# Shaping a nanobody against MOCS2A

The target, MOCS2A from Neoheterodontei: MGELVKITVLFFAKSRELVGNKSSELEVKSDVRPTDLLQSIISKHNSLQILSGSLLLSINEDYVDINSEEIVSLKSGDTVAVIPPISGG

The starting nanobody: EVQLQASGGGLVQAGGSLRLSCAASRSLDDFNSMGWYRQAPGKQRELVASIWDGVYLVYPDSVKGRFAISRDNAENTVYLQMNSLKPEDTAVYYCNTMDSDEEDFWGQGTQVTVSS

Co-folded model of the target and the binder:
Amino acid sequence: MGELVKITVLFFAKSRELVGNKSSELEVKSDVRPTDLLQSIISKHNSLQILSGSLLLSINEDYVDINSEEIVSLKSGDTVAVIPPISGG
Amino acid sequence: EVQLQASGGGLVQAGGSLRLSCAASRSLDDFNSMGWYRQAPGKQRELVASIWDGVYLVYPDSVKGRFAISRDNAENTVYLQMNSLKPEDTAVYYCNTMDSDEEDFWGQGTQVTVSS
Repeated sequence: MGELVKITVLFFAKSRELVGNKSSELEVKSDVRPTDLLQSIISKHNSLQILSGSLLLSINEDYVDINSEEIVSLKSGDTVAVIPPISGG
Repeated sequence: EVQLQASGGGLVQAGGSLRLSCAASRSLDDFNSMGWYRQAPGKQRELVASIWDGVYLVYPDSVKGRFAISRDNAENTVYLQMNSLKPEDTAVYYCNTMDSDEEDFWGQGTQVTVSS
């Protein structure tokens, strides 16, 4: 169903510290739910597990609701950002 | 400690524009992120716009194409340009920064009211 595409994953702040790199490459299915995409990233970078309930995603600078059941379509060369939480005031 | 002073809110007619400013007490280069959030009465605070590493911008669909975040390092100021305003944009707008130790700092907020 979904073919594999190669995406660039960007890490910021705490997620960057946990992964130890500013970016990595990942092969994922081209059609995925946001939560499945996040889980694939955590599977590659197990240190992110401590933030797993708090991480947010952005795809090509578009904020993504992790709990959406809507399938997102990815292309090779797409950028996915792993954004740590901001504390509430 | 970081002090953030937000300003530029006010009353505006639907379809109008406003520019919010957030002056920081430190160089913007000290922060991992800078952003704008808003909270309407009875609602949870939500992201409006953010910049990560000074270059990676994030907007929710509700404002994308209408709002633009930017910065002026010489003035240590972050801006939010809000165009095509709707009554649904009525809220208190807060600026936020996260420093290199991942500590968050919040401004006091500025009221934006969009009348129909």

The site includes an exposed sheet face bearing target Leu10, Ser58, Ala81 and Ile83. Around it lie Phe12 to Arg16, a loop from Asn60 to Tyr63, and a tail from Pro84 to Ser87. The nanobody's CDR2 covers the sheet, while CDR3 reaches Lys14 and the tail.

Every structure and binding effect here is computed, with nothing measured. Numbering runs sequentially along each chain rather than by an antibody scheme. Each variant is compared with the parent sequence, the best design so far. Replacements always refer to the nanobody.

## The sheet face and the tail

Does predicted binding get worse or better with W52V/V58N? Much worse. In the parent, Trp52 spans target Phe12, Ile83, Pro84 and Ile86, and Val58 rests against target Ser58 and Tyr63. The variant cannot be placed reliably, perhaps because a smaller side chain and a more polar one both sacrifice hydrophobic contact.

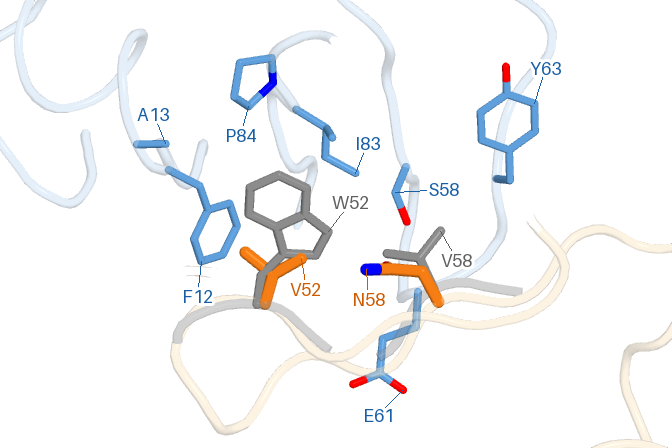
W52V/V58N laid onto the parent's pose near Phe12, Tyr63 and Ile83, with old side chains gray, new ones orange and target residues blue. Here and below, any dashes link polar atoms that lie close in one sampled model; the text follows the consensus of the predictions, so the two can differ.

Is a gain, a loss or no change expected from Y59H/D104E? Essentially no change. His59 keeps the backbone hydrogen bond to target Tyr63 and adds one to Glu61, while Glu104 reproduces aspartate's contacts with target Ile86 and Ser87. Nanobody Trp52 loses touch with Ile86. The parent stays.

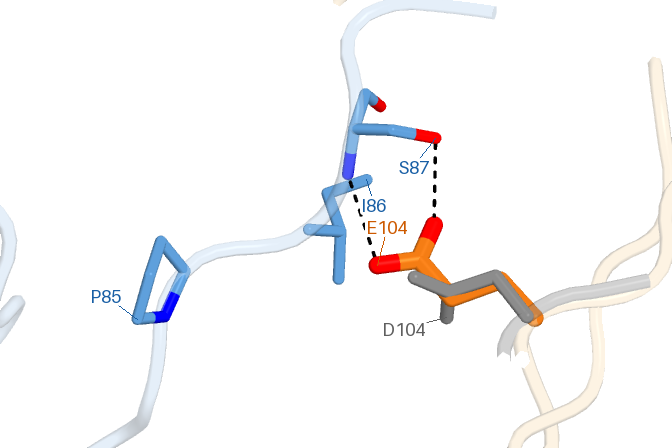
D104E beside target Pro85, Ile86 and Ser87.

Relative to the parent, would Y56V/Y59R be expected to raise or lower binding? Lower it. Nanobody Tyr56 lies across target Leu10, Phe12 and Ala81 and hydrogen-bonds to Ser58 and the Glu61 backbone. Valine lacks both its reach and its hydroxyl, a plausible cost, though Arg59 may contribute. No dependable pose emerges.

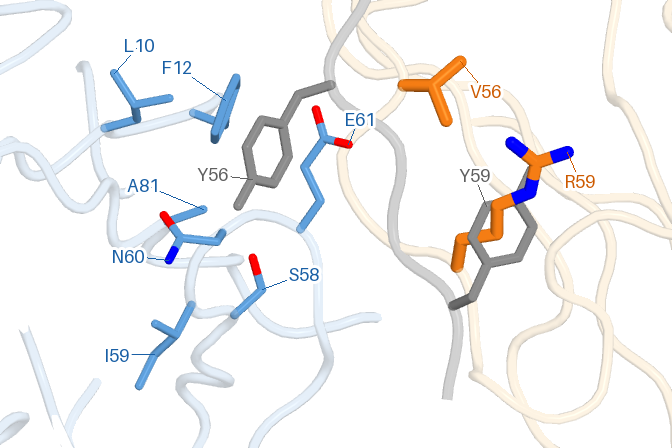
Y56V/Y59R near target Leu10, Phe12, Ser58 and Glu61.

What is the predicted consequence of E102N/D104N? Improvement. Glu102 sat near the like-charged target Glu17, whereas neutral Asn102 hydrogen-bonds to it, giving up a bond to the Lys14 backbone. Asn104 retains only a bond to target Ser87, and nanobody Trp106 gains contact with Gly88. Less repulsion may explain the gain, but the two replacements are not separated. Both carry forward.

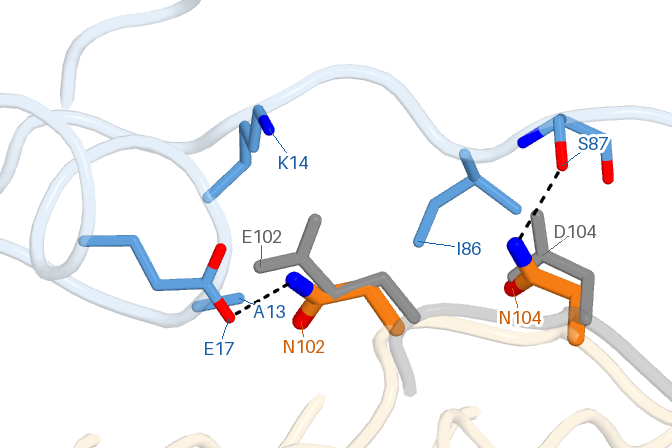
E102N/D104N with target Lys14, Glu17, Ile86 and Ser87.

Is binding likely to get worse or better with S33T/Y59K/N102L? Worse. Leucine cannot make Asn102's side-chain bond to target Glu17. Nanobody Ser33 had no steady contact, and Tyr59 bonded through its backbone, so their roles are harder to judge, especially as the variant's placement is uncertain.

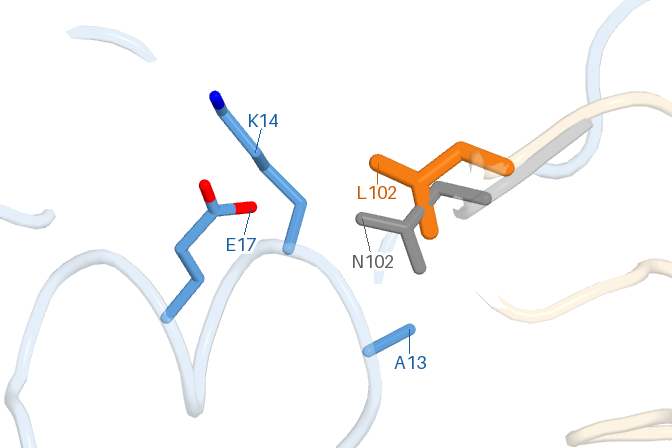
N102L beside target Ala13, Lys14 and Glu17.

Does the model give a gain, a loss or no change for W52F/N102P/N104Y? A large loss. Phenylalanine offers less surface than Trp52 to the hydrophobic patch around target Phe12 and Ile83. Proline constrains CDR3, and bulky tyrosine replaces the amide bonded to target Ser87. Any of these could matter, and no trustworthy pose distinguishes them.

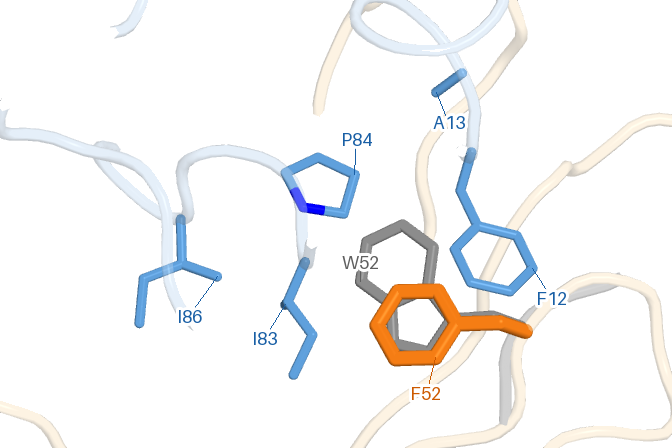
W52F among target Phe12, Ile83, Pro84 and Ile86.

## CDR2 and the target loop around Glu61

Should L57F/Y59P/N96H raise or lower predicted binding? Lower it. Leu57 only grazed target Glu61, but Phe57 spreads over Phe12, Ser58, Tyr63, Ala81 and Ile83, and His96 settles against target Ile86. However, Pro59 has no backbone NH, and the bond to target Tyr63 disappears. Nanobody Tyr56 also loses Leu10, Phe12 and its bond to Ser58. The new contacts apparently fail to repay those displaced.

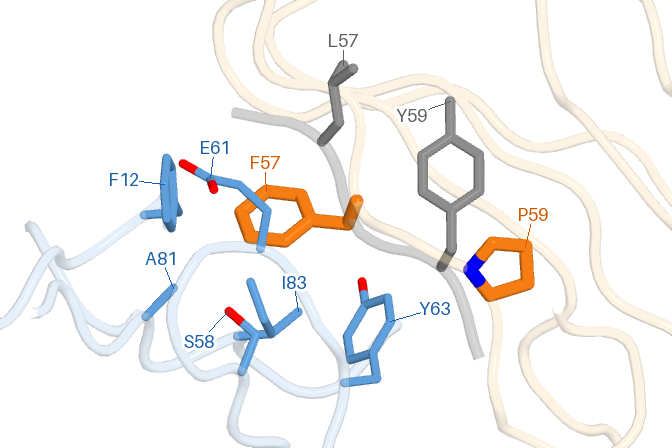
L57F/Y59P near target Phe12, Glu61, Tyr63 and Ile83.

How is the expected effect of W52V/L57F/N104D best summed up? A steep decline, with no reliable pose. Position 104 returns to the starting aspartate, and position 57 had little contact to lose. Removing the tryptophan ring from target Phe12, Ile83 and Pro84 is therefore a natural suspect, though unproven.

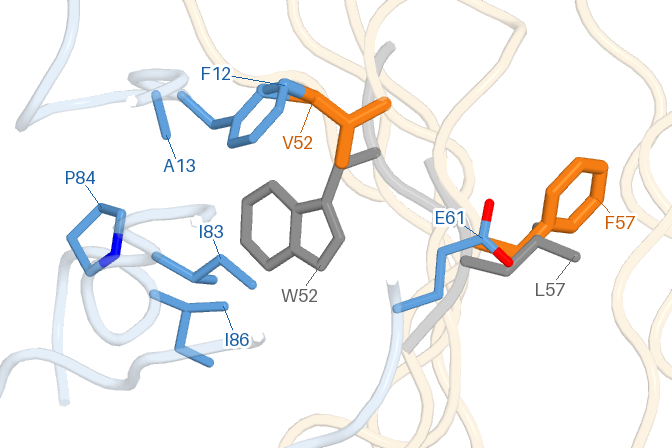
W52V/L57F near target Phe12, Glu61, Ile83 and Pro84.

Does modelled binding get worse or better with N32E/Y56H/N104Q? Better. Asn32 simply touched target Ala13, while Glu32 also bonds to its backbone and forms a salt bridge with Arg16. His56 preserves ring contact with target Leu10, Phe12 and Ala81 and the bond to Ser58, switching its backbone partner from Glu61 to Asn60. The longer Gln104 keeps target Ser87 and reaches Ile86 and the Pro85 backbone. Together these seem to outweigh losses such as Asn102's bond to target Glu17. All three join the parent sequence.

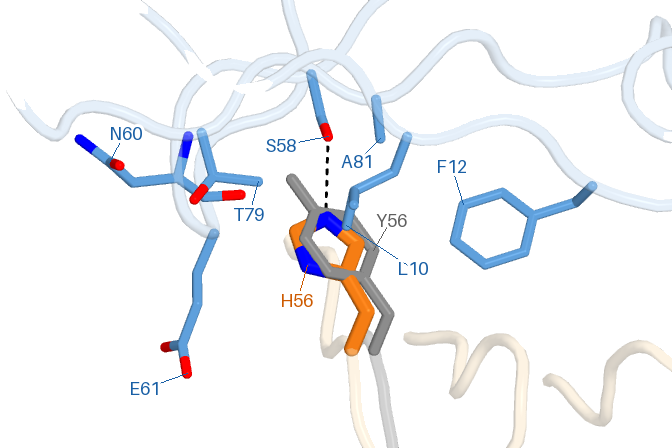
Y56H with target Leu10, Phe12, Ser58, Asn60 and Ala81.

## Around target Lys14 and Arg16, and across the sheet

Is a gain, a loss or no change predicted for D53Y/N102Y? A large loss. Nanobody Asp53 touches target Phe12 and pairs with Arg16, a salt bridge tyrosine cannot make. Asn102 now fits against target Lys14 and Pro84, bonding to the Lys14 backbone, and a large ring may crowd that space. The model finds no convincing pose to check either idea.

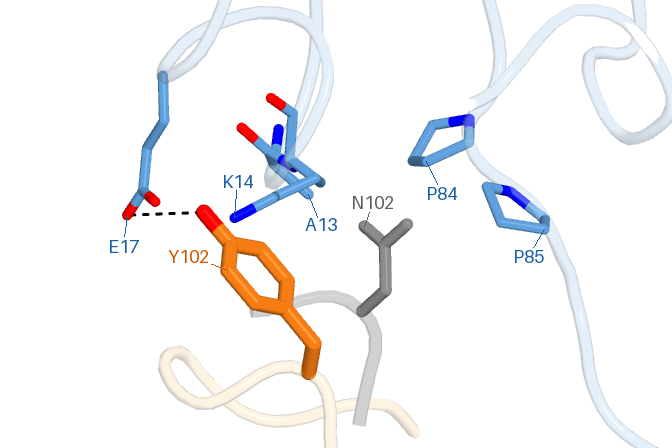
N102Y near target Ala13, Lys14 and Pro84.

Would L57D/S100A be expected to raise or lower binding? Lower it. Ala100 keeps serine's backbone hydrogen bond to target Lys14. Asp57 still touches target Glu61, as leucine did, but now sets one negative charge beside another, which seems the likelier cause.

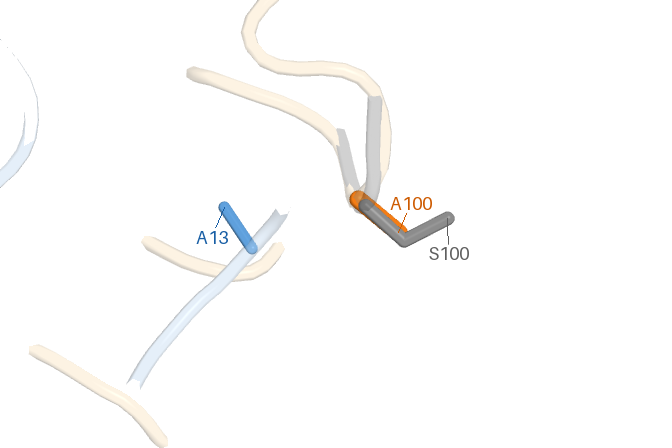
S100A beside target Ala13.

What, in brief, is the computed consequence of H56K/Y59G/N102D? A sharp decline. Flexible, charged lysine replaces the ring lying on target Leu10, Phe12 and Ala81. Glycine may loosen the strand paired with target Glu61 and Tyr63, and Asp102 adds charge near the Lys14 backbone. With the pose unresolved, these remain possibilities.

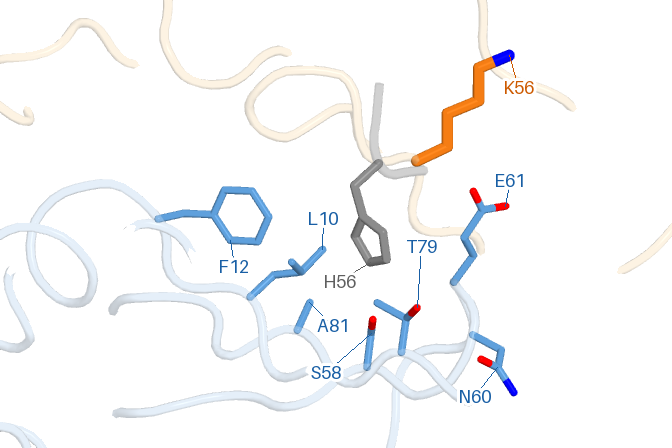
H56K near target Leu10, Phe12, Ser58 and Asn60.

Is binding predicted to get worse or better with L57F/Y59R/N102D? Much worse. Phe57 touches only target Glu61, like leucine, while Arg59 loses the backbone bonds to Glu61 and Tyr63. Asp102 leaves target Lys14 and Pro84 and rests against Ala13. The bridge from nanobody Glu32 to target Arg16 also goes, as do the contacts of nanobody Met98 and Ser100, suggesting that both flanks of the interface loosen.

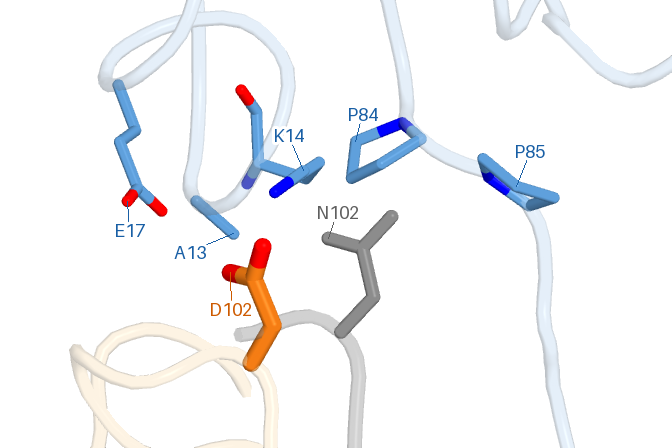
N102D near target Ala13, Lys14, Glu17 and Pro84.

Should we expect a gain, a loss or no change from D101I/N102E? A large gain. Asp101 sat close to the like-charged target Glu17, while neutral Ile101 just brushes Lys14. Glu102 keeps asparagine's contacts with target Lys14 and Pro84 and adds Ala13. Nanobody His56 loses target Phe12, and Ser100 loses its bond to Lys14.

Glutamate at 102 is the starting residue, earlier replaced in a variant with better predicted binding. It may suit the site once the neighboring acid is gone, although neither replacement is tested alone. Both carry forward.

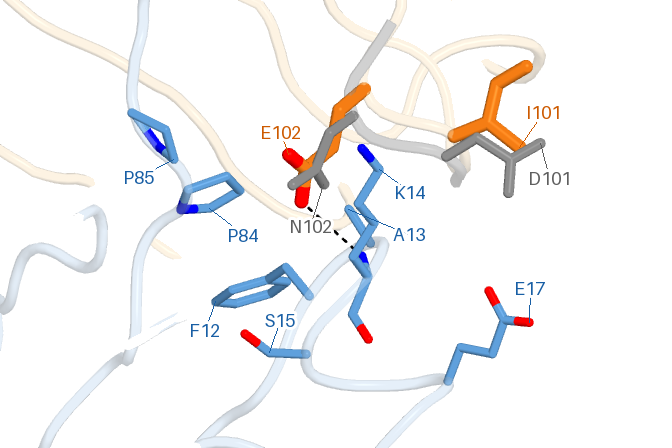
D101I/N102E with target Ala13, Lys14, Glu17 and Pro84.

## The edges at target Glu61 and Ser87

Against this parent, would L57K/Q104N raise or lower expected binding? Lower it greatly. Gln104 lies along target Ile86 and Ser87 and bonds to the backbones of Pro85 and Ser87. Asparagine, acceptable in an earlier parent, may be too short for this arrangement. Lysine could in principle pair with target Glu61, but no credible pose shows it doing so.

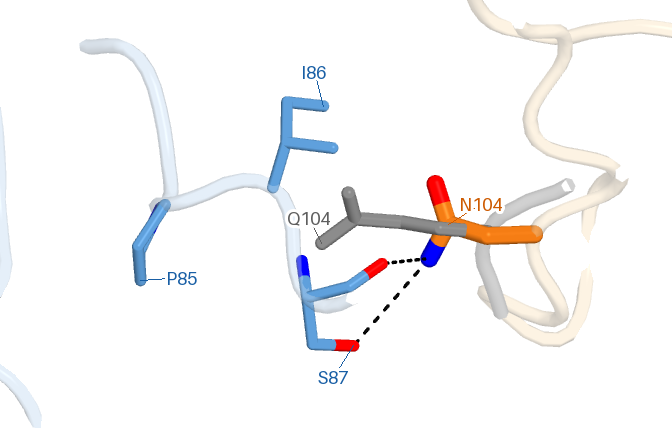
Q104N beside target Pro85, Ile86 and Ser87.

In a word or two, what is predicted for L57K/I101D/E102D? Severe decline. Asp101 restores the charge that lay near target Glu17, and Asp102 shortens the side chain fitted against Ala13, Lys14 and Pro84. The binding mode is uncertain, and Lys57 may share responsibility.

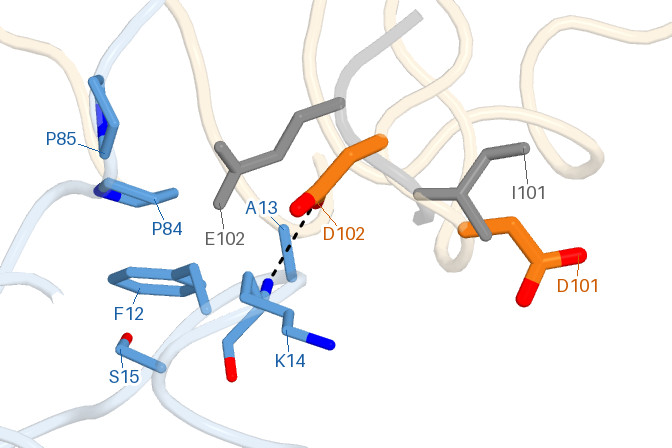
I101D/E102D near target Ala13, Lys14 and Pro84.

Does computed binding get worse or better with L57K/V58L? Much worse. Lys57 only skims target Glu61 and forms no salt bridge. Leu58 keeps valine's contacts with target Ser58 and Tyr63 but trades Ile83 for Glu61. Nanobody His56 loses its bonds to target Ser58 and Asn60, and Tyr59 its bond to Tyr63. CDR2 appears to shift, and a new bridge from nanobody Asp53 to target Lys22 does not compensate.

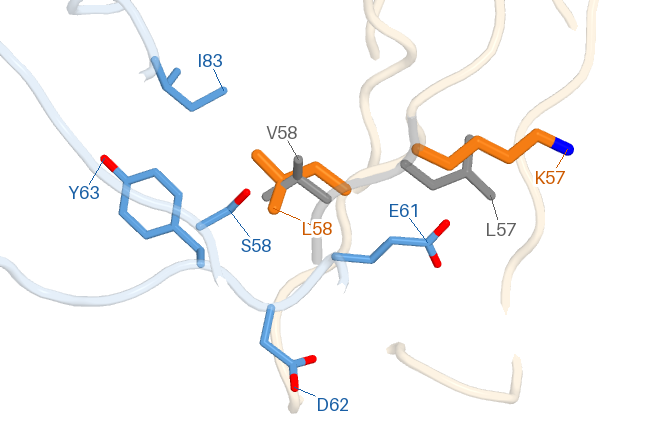
L57K/V58L near target Ser58, Glu61, Tyr63 and Ile83.

Does L57W/S100G bring a predicted gain, a loss or no change? A large loss, without a well-defined pose. Leu57 touches only target Glu61, and Ser100 hardly meets Ala13 and Lys14, so the contacts explain little. Extra bulk in CDR2 or extra flexibility in CDR3 might disturb the loops.

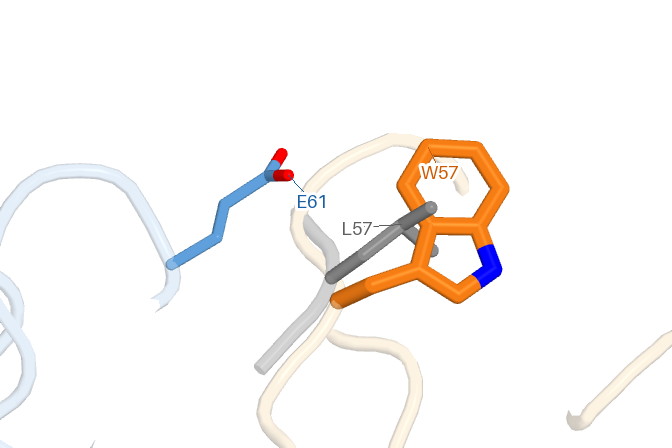
L57W beside target Glu61.

## The whole interface

The best design carries N32E/Y56H/D101I/D104Q, with position 102 back at glutamate. Its predicted binding is far better than the start's, and its interface is modelled with confidence.

Its sequence: EVQLQASGGGLVQAGGSLRLSCAASRSLDDFESMGWYRQAPGKQRELVASIWDGVHLVYPDSVKGRFAISRDNAENTVYLQMNSLKPEDTAVYYCNTMDSIEEQFWGQGTQVTVSS

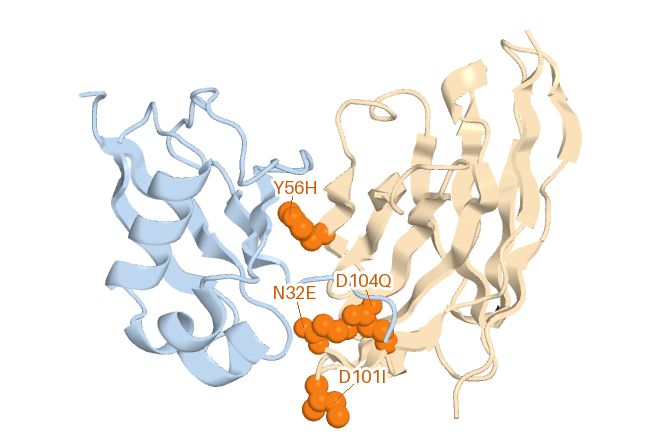
The final complex, with the target pale blue, the nanobody pale orange and side chains that differ from the start as orange spheres.

What does this target want from a binder? Since replacements came in groups, individual preferences are inferences. At the center, the predictions favor a large aromatic, Trp52, over target Phe12, Ile83 and Pro84. Beside it they favor a hydrogen-bonding ring at 56, histidine or tyrosine, and compact Val58. Leu57 is best left in place, and position 59 should preserve backbone pairing with target Tyr63, as tyrosine and histidine do.

Around that center, they favor acids at 32 and 53 facing target Arg16, and neutral Ile101 alongside Glu102 at target Lys14. Gln104 suits the tail's backbone, while framework Tyr37 and Trp106 cover target Ile86 and nanobody Lys64 pairs with target Asp62.

The predictions argue against shrinking Trp52, placing charged or bulkier residues at 57, putting proline, glycine or a basic residue such as lysine or arginine at 59, and clustering acids near target Glu17. Added contacts appear to help little when they displace CDR2 from its hydrogen bonds.